The target is a bacterial stage 0 sporulation protein A homolog, with this sequence: MSILLVDDHRLVRAGIRSLLENIDGITVAAEADNGVEALDLIQKKPPDVVLMDIVMQGPNGLKTAEQIQRRCPDIKIIIFSMYANKEYVLQAARSGASAYVLKDSLPMELEIAIRSVYRGKTYLSPALTWHLDDEKNEHNEAEKILSRVTARQKEVWTLIAEGLSTKEIAAELNISPKTVESHRAQLMERLETWDIPGLVKLAIKVGLVSTDDESALLNTTP

The starting design is a 66-residue minibinder: SPSKEERRAEIHADLYKLFIKVIREEMSEEEMEEKVKELAKESDDPEFIEEVYRPLLKMIREDRAQ

The predicted pose of the binder on its target:
Amino acid sequence: MSILLVDDHRLVRAGIRSLLENIDGITVAAEADNGVEALDLIQKKPPDVVLMDIVMQGPNGLKTAEQIQRRCPDIKIIIFSMYANKEYVLQAARSGASAYVLKDSLPMELEIAIRSVYRGKTYLSPALTWHLDDEKNEHNEAEKILSRVTARQKEVWTLIAEGLSTKEIAAELNISPKTVESHRAQLMERLETWDIPGLVKLAIKVGLVSTDDESALLNTTP
Amino acid sequence: SPSKEERRAEIHADLYKLFIKVIREEMSEEEMEEKVKELAKESDDPEFIEEVYRPLLKMIREDRAQ
């Protein structure tokens, strides 16, 4: 199976080549800095698969992919990108690329994508689905933040974000004001957040308090 | 039989293939929805199908609104 690498970043391209050369049955047949060079190389000796970066000087990789697809529809195209945004995913789909792989994904994903497109299948980086799902992505970040603190610290944090004073929190939880201050200090250390406005903003972000709170202006997600 | 991870990978690839066809106007959104419902009925993992389908469908609809 022959691969054409197209990327204008020479150090990145050398790293990708090194990765691919360690994979059985895969040969990097040629490299190109840009879409014009890629099309010339394809015309001389068409590869089985083209690994294409989106952002290059001159014609972007998505336009190059579209031209390859029109001229040589049997060539499989993988978009290999640093970027995880909706516009590029849409443009890749329009170009006729069979796969979209993130450059910061696990190295084994690239092998899977190459073998999949060679067999006539499609591939989308699973991490890209997470980046595209705004609601799910925010939920996962919230779970990571919430895991840093204890159940008792969450109770104290919630009451702080609702605007209760130290005395009011102490009364609500049936503990001393000194114990509340100890929990608050531990909470601030664990969240690396050193003032009350910061704690309130973060509580809204992770969903401990509703958007009805006057301090809840940062979290407008549904 | 395939592992849960292998079944999820196949579902993910199948949904992305449908997405590409809709974006290229080779399939209607209604046809995609019918195929996704069929996948969900026959799958032991309909929640994963929804997780993958939802953002793809949202992208299709946002693209059409422009």

Helix 1 of the binder lies along the target's T122, Y123 and L124 and reaches a helical patch formed by V89, L90 and A93. Helix 3 meets the same patch and L132, with the charged K86, R94 and D133 around it. Below, residues numbered up to 66 are the binder's, and those from 86 upward are the target's. Every structure, gain, loss and tie described here is a computational estimate, not a measurement.

F19 rests on the target's V89, L90 and A93, while E51 only grazes T129. Is predicted binding preserved, improved or reduced by F to V at position 19 with E to Q at position 51?

Prediction: Reduced. No reliable complex emerges, and the starting design stays. Valine may be too short to cover the hydrophobic patch, though the two substitutions are not separated.

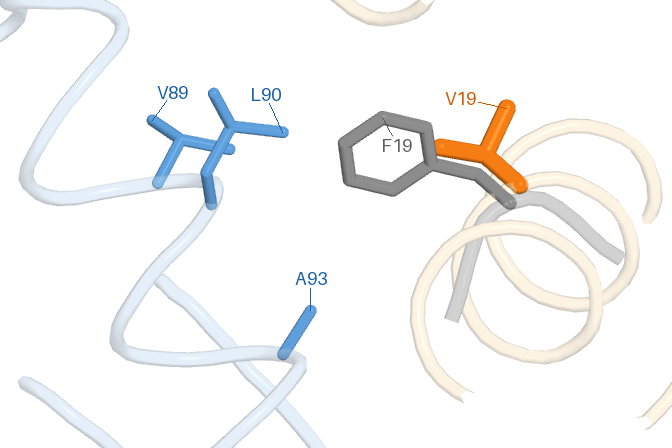
F to V at position 19 beside the target's V89, L90 and A93, with the old side chain gray, the new one orange and target residues blue. Only one of the repeated predictions is pictured each time, with dashes for its possible hydrogen bonds; some don't hold up in repeat predictions, and the text doesn't count them.

R24 touches A93 and hydrogen-bonds to the backbone of R94; L56 has no consistent target contact. Are R to E at position 24 and L to F at position 56 together a help, a hindrance or neither for modelled binding?

Prediction: A large hindrance. The binder's placement becomes uncertain. Glutamate cannot donate arginine's hydrogen bond, and phenylalanine may crowd the binder's own helices; either could be responsible.

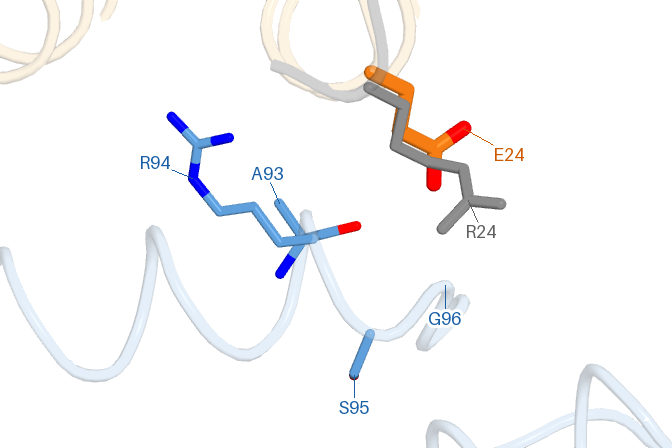
R to E at position 24, with the target's A93, R94, S95 and G96.

E51 grazes T129, E62 forms a salt bridge with K86, and D63 pairs with R94 while touching L90. Do E to W at position 51, E to M at position 62 and D to G at position 63 give the target a stronger predicted partner?

Prediction: No, a weaker one, with no dependable binding geometry. Removing the acids opposite K86 and R94 may contribute, as may putting flexible glycine in a helix.

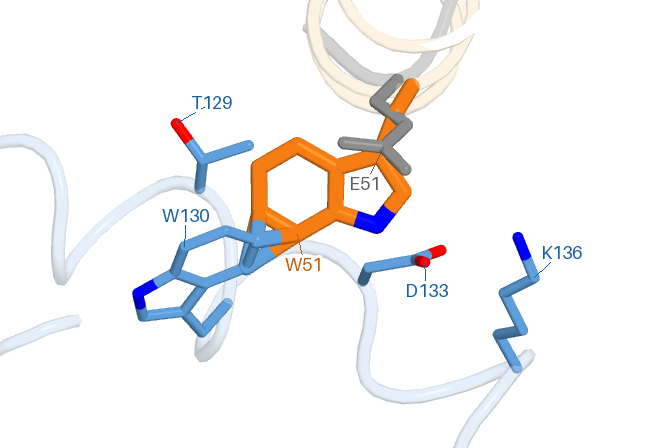
E to W at position 51, with the target's T129, W130, D133 and K136.

A13 makes a backbone hydrogen bond with T122, Y16 lies against Y123 and L124, and R54 pairs with D133. For computed binding, is the design with A to V at position 13, Y to F at position 16 and R to E at position 54 an upgrade or a downgrade?

Prediction: A large downgrade. The model cannot settle on a complex. Branched valine near T122, the missing tyrosine hydroxyl and an acid facing D133 are all possible causes.

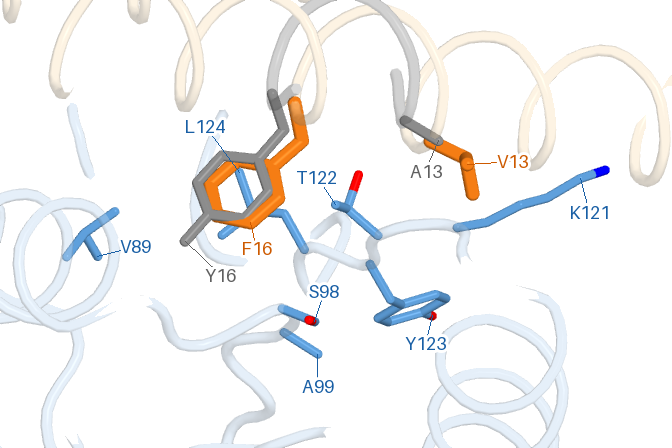
Y to F at position 16 and A to V at position 13, with target residues including T122, Y123 and L124.

R54 and D63 form salt bridges with D133 and R94, respectively. Is predicted binding preserved, improved or reduced by R to Q at position 54 with D to K at position 63?

Prediction: Reduced. The new contacts cannot be trusted, but lysine would put a positive charge near R94, and glutamine offers D133 no opposing charge.

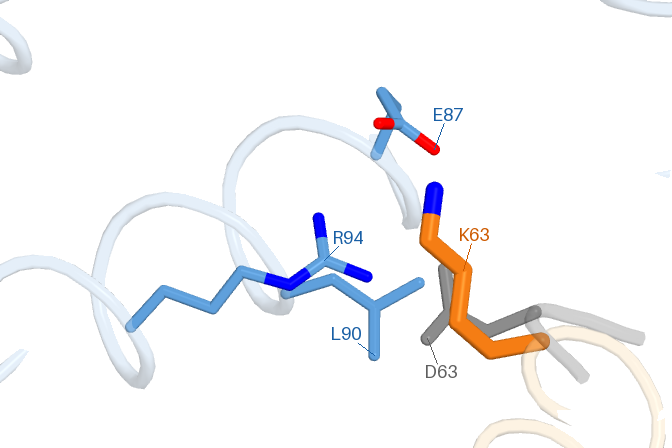
D to K at position 63, with the target's E87, L90 and R94.

H12 sits against L124 and hydrogen-bonds to its backbone and to T129. What is the verdict on H to R at position 12: help, hindrance or neither for modelled binding?

Prediction: A help, and this becomes the best design so far. R12 gives up those hydrogen bonds but lies across L124 and P126. Elsewhere, R24 meets G96 and V52 meets T129. Arginine's long, flexible chain probably suits this nonpolar surface while leaving its charge exposed to water.

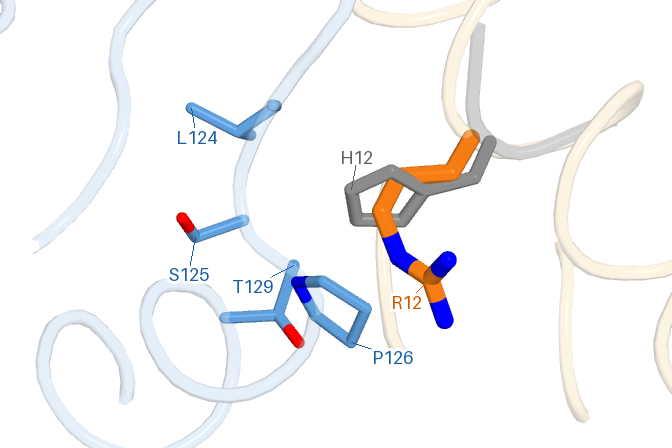
H to R at position 12, with the target's L124, S125, P126 and T129.

R12 now covers L124 and P126, and D63 still meets L90 and R94. Do R to W at position 12 and D to E at position 63 make a stronger predicted partner than the best design so far?

Prediction: No, a much weaker one, without a credible placement on the target. A rigid, bulky indole may not fit where arginine can bend, though this pair alone cannot establish that.

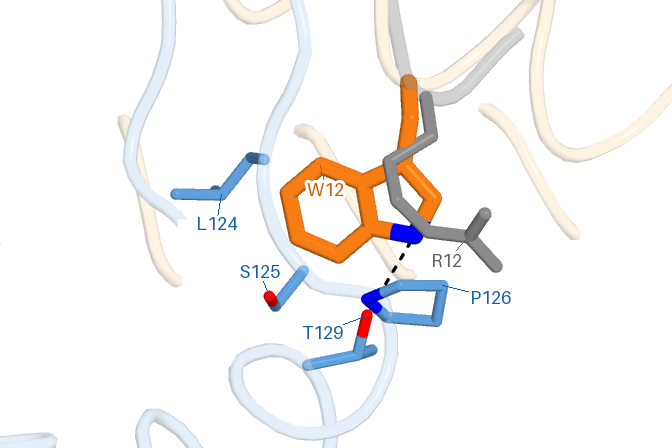
R to W at position 12, with the target's L124, S125, P126 and T129.

D63 touches L90 and pairs with R94. For computed binding, is D to E at position 63 by itself an upgrade or a downgrade?

Prediction: Neither; a sideways move, so D63 stays. The longer acid keeps the salt bridge and leans on R94 instead of L90. Its tolerance here points to tryptophan as the main problem in the previous design.

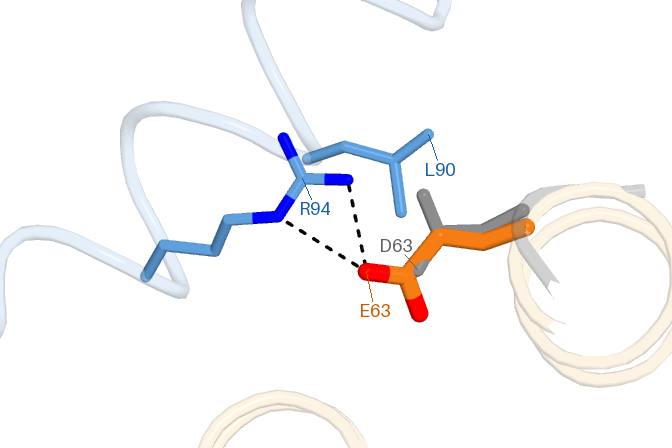
D to E at position 63, with the target's L90 and R94.

A9 makes no lasting contact, A13 has its backbone hydrogen bond with T122, and P55 touches L132 and D133. Is predicted binding preserved, improved or reduced by A to Q at position 9, A to S at position 13 and P to I at position 55?

Prediction: Improved, and all three carry forward. Q9 reaches Y123, S13 adds hydrogen bonding to T122, and I55 keeps proline's partners. E10 gains a salt bridge with K121 and K17 a backbone hydrogen bond with T122, although V52 leaves T129 and E51 nears the like-charged D133. A closer polar fit and a more regular helix without proline could both contribute.

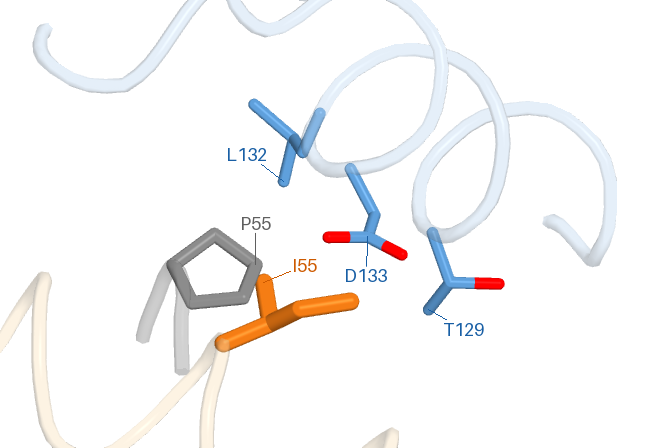
P to I at position 55, with the target's T129, L132 and D133.

I23 nestles against L90, A93 and R94. Is I to H at position 23 a help, a hindrance or neither for modelled binding?

Prediction: A large hindrance. H23 hydrogen-bonds to the L90 backbone and still touches L90 and R94, but loses A93. New contacts from R24 to A93 and E51 to K136 do not compensate. A polar ring seems a poor replacement for an aliphatic side chain on this patch.

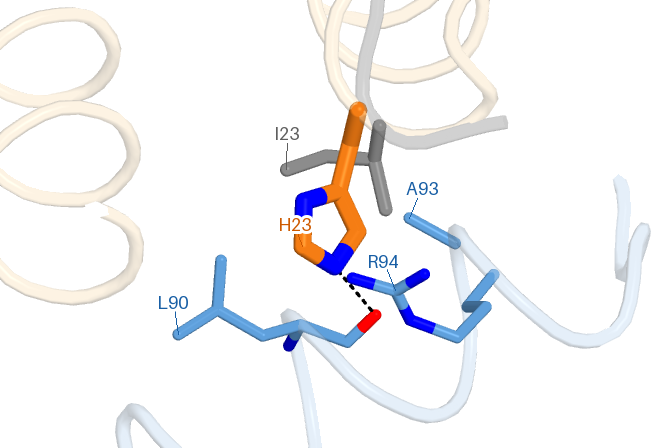
I to H at position 23, with the target's L90, A93 and R94.

E51 lies near D133, another acid. Does E to N at position 51 give the target a stronger predicted partner?

Prediction: No, an equivalent one, and E51 stays. N51 only brushes D133; R12 gains contact with L124, while E10 loses its bridge to K121. Any repulsion relieved appears minor or offset.

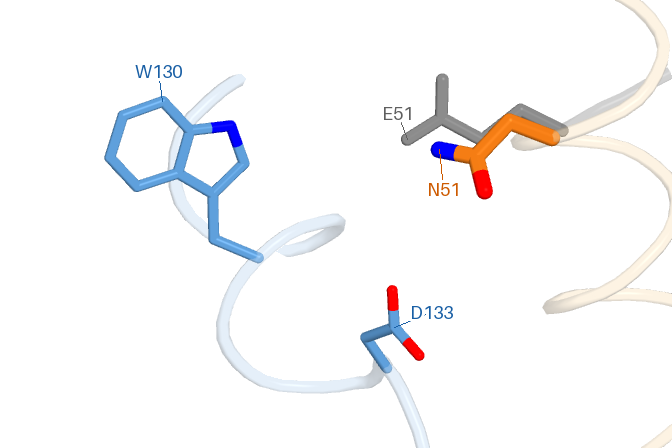
E to N at position 51, with the target's W130 and D133.

E5 skims P126, R12 rests on it, and E51 remains near D133. For computed binding, are E to Y at position 5, R to E at position 12 and E to I at position 51 an upgrade or a downgrade?

Prediction: A large downgrade, leaving the binding arrangement unresolved. Shorter, acidic glutamate may fail to cover P126 as arginine does, but the other substitutions could share the blame.

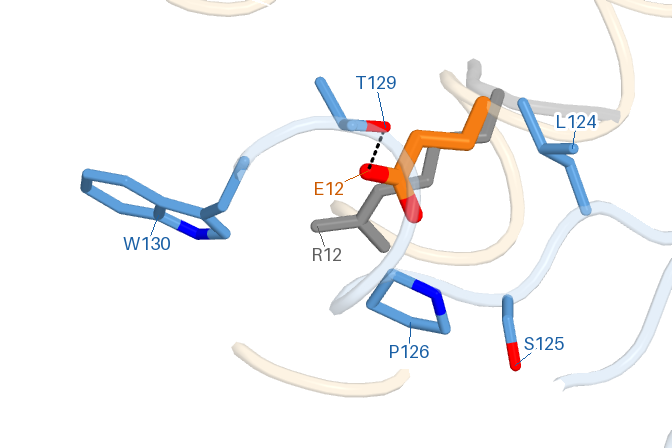
R to E at position 12, with target residues including L124, P126 and T129.

E51 and R54 both face D133, R54 through a salt bridge, and Q66 has no regular partner. Is predicted binding preserved, improved or reduced by E to V at position 51, R to I at position 54 and Q to Y at position 66?

Prediction: Greatly reduced. None of the new side chains holds on to the target, and I20 loses contact with T122. Branched hydrophobic residues may be ill suited to this charged edge, and they favor helices less than the residues they replace.

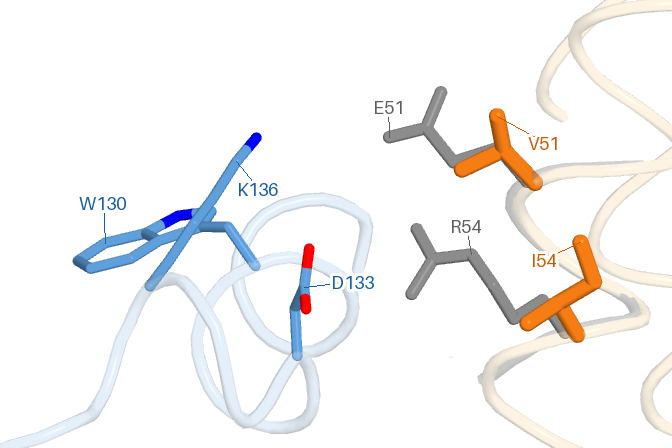
R to I at position 54 and E to V at position 51, with the target's W130, D133 and K136.

D63 still contacts L90 and pairs with R94. Is D to Q at position 63 a help, a hindrance or neither for modelled binding?

Prediction: Neither, really, so D63 remains. Q63 keeps L90 but loses the salt bridge, while E51 gains one with K136. The charge at position 63 thus seems dispensable, perhaps because the new pairing compensates.

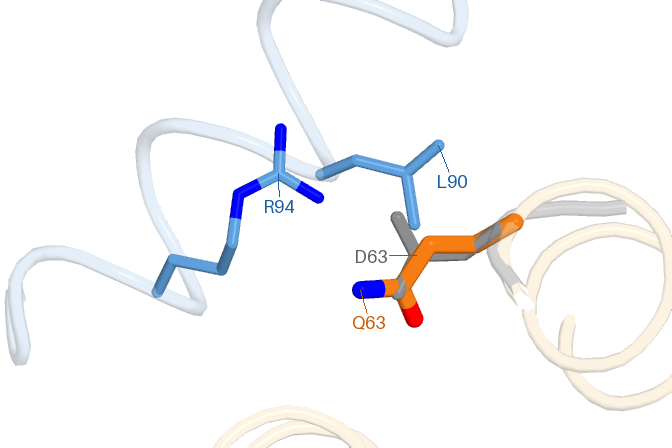
D to Q at position 63, with the target's L90 and R94.

K17 lies against T122 and makes a backbone hydrogen bond with it, while K58 has no persistent contact. Do K to M at position 17 and K to F at position 58 make a stronger predicted partner?

Prediction: Yes, a stronger partner, and both carry forward. M17 keeps the T122 contacts and adds K121, and F58 settles among K86, E135, K136 and H139. R12 touches L124 again, while R54 loses its bridge to D133. Both substitutions replace a positive charge near target lysines with a nonpolar group that can lie along their carbon chains, which may explain the joint gain.

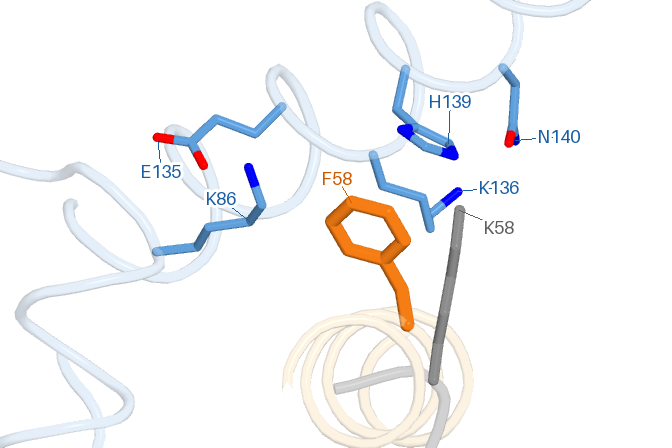
K to F at position 58, with the target's K86, E135, K136, H139 and N140.

R24 hydrogen-bonds to the R94 backbone and touches G96. For computed binding, is R to K at position 24 an upgrade or a downgrade?

Prediction: Neither; a sideways move, and R24 is kept. K24 only grazes A93, R94 and G96. Arginine's hydrogen bond therefore looks optional, at least when a long, positive side chain remains.

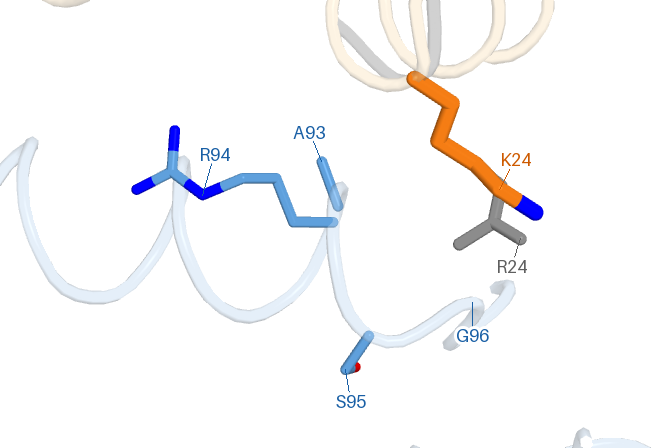
R to K at position 24, with the target's A93, R94, S95 and G96.

L56 makes only glancing contact with L124. Is predicted binding preserved, improved or reduced by L to M at position 56?

Prediction: Greatly reduced. M56 grazes L124 just as leucine does, so its own contacts do not explain the drop. S13 gains a hydrogen bond to T122, but I20 loses its contact with T122 and E62 its packing against K86. Leucine may help hold the binder's helices in register, which would also fit the earlier loss involving phenylalanine.

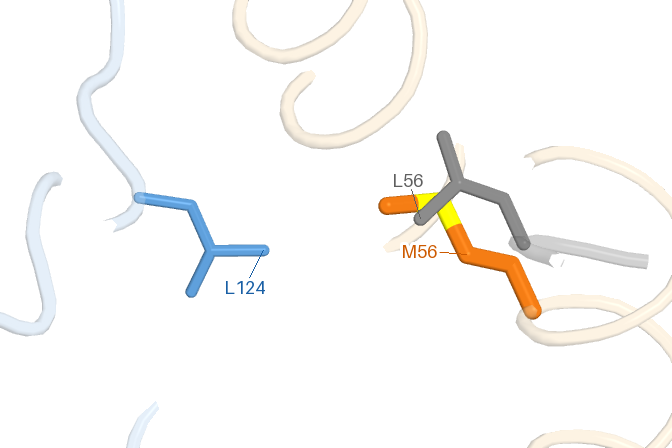
L to M at position 56, with the target's L124.

Y16 lies against Y123 and L124. Is Y to T at position 16 a help, a hindrance or neither for modelled binding?

Prediction: A large hindrance. T16 reaches only T122. R12 loses L124, and the hydrogen bonds from Q9 to the L124 backbone and from R24 to the R94 backbone disappear. Tyrosine's full length probably helps seat helix 1; the earlier design containing phenylalanine leaves open whether its hydroxyl matters too.

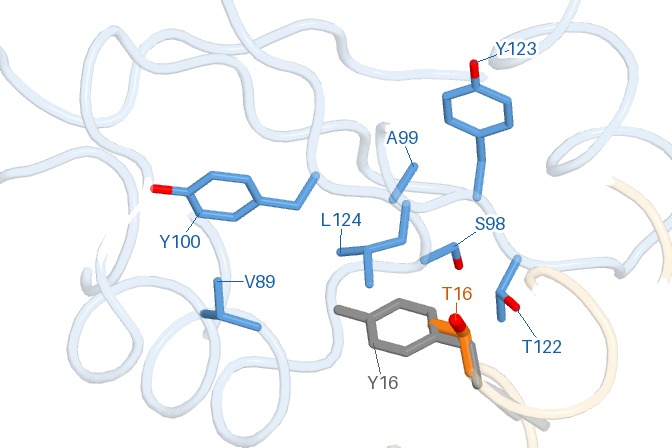
Y to T at position 16, with target residues including V89, T122, Y123 and L124.

The best design overall carries Q9, R12, S13, M17, I55 and F58. Its interface is modelled with confidence, and it is predicted to bind far better than the starting design: SPSKEERRQEIRSDLYMLFIKVIREEMSEEEMEEKVKELAKESDDPEFIEEVYRILLFMIREDRAQ

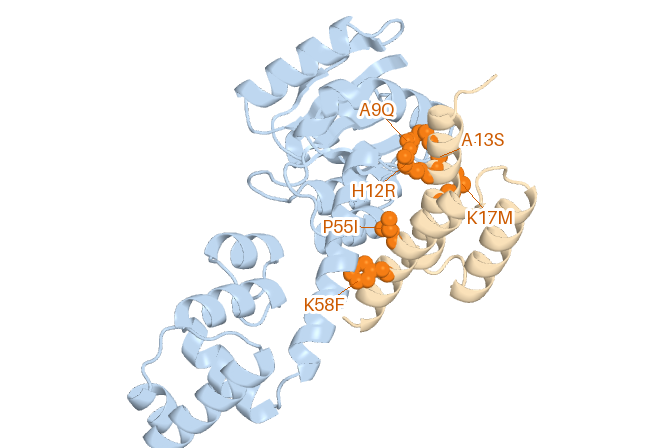
The whole final complex, with the target pale blue, the binder pale orange and side chains that differ from the start as orange spheres.

For this target, the predictions favor a nonpolar center, with F19, I23 and M59 covering the patch around L90 and I55 against L132. Along K121 to P126, they favor tyrosine at position 16, a long, flexible arginine at 12 and I20 against T122. Q9 and S13 add polar contacts there, while M17 and, on helix 3, F58 add nonpolar ones, though these substitutions are supported only in groups. Leucine is preferred at 56 despite scarcely meeting the target.

The rim is more forgiving in the models: position 24 accepts R or K, 51 accepts E or N, and 63 accepts D, E or Q, while E62 pairs with K86. The predictions argue most clearly against histidine at 23, threonine at 16, methionine at 56 and tryptophan at 12. Less directly, they discourage shrinking F19, reversing the charges at 12, 24, 54 or 63, and placing branched hydrophobic residues at both 51 and 54.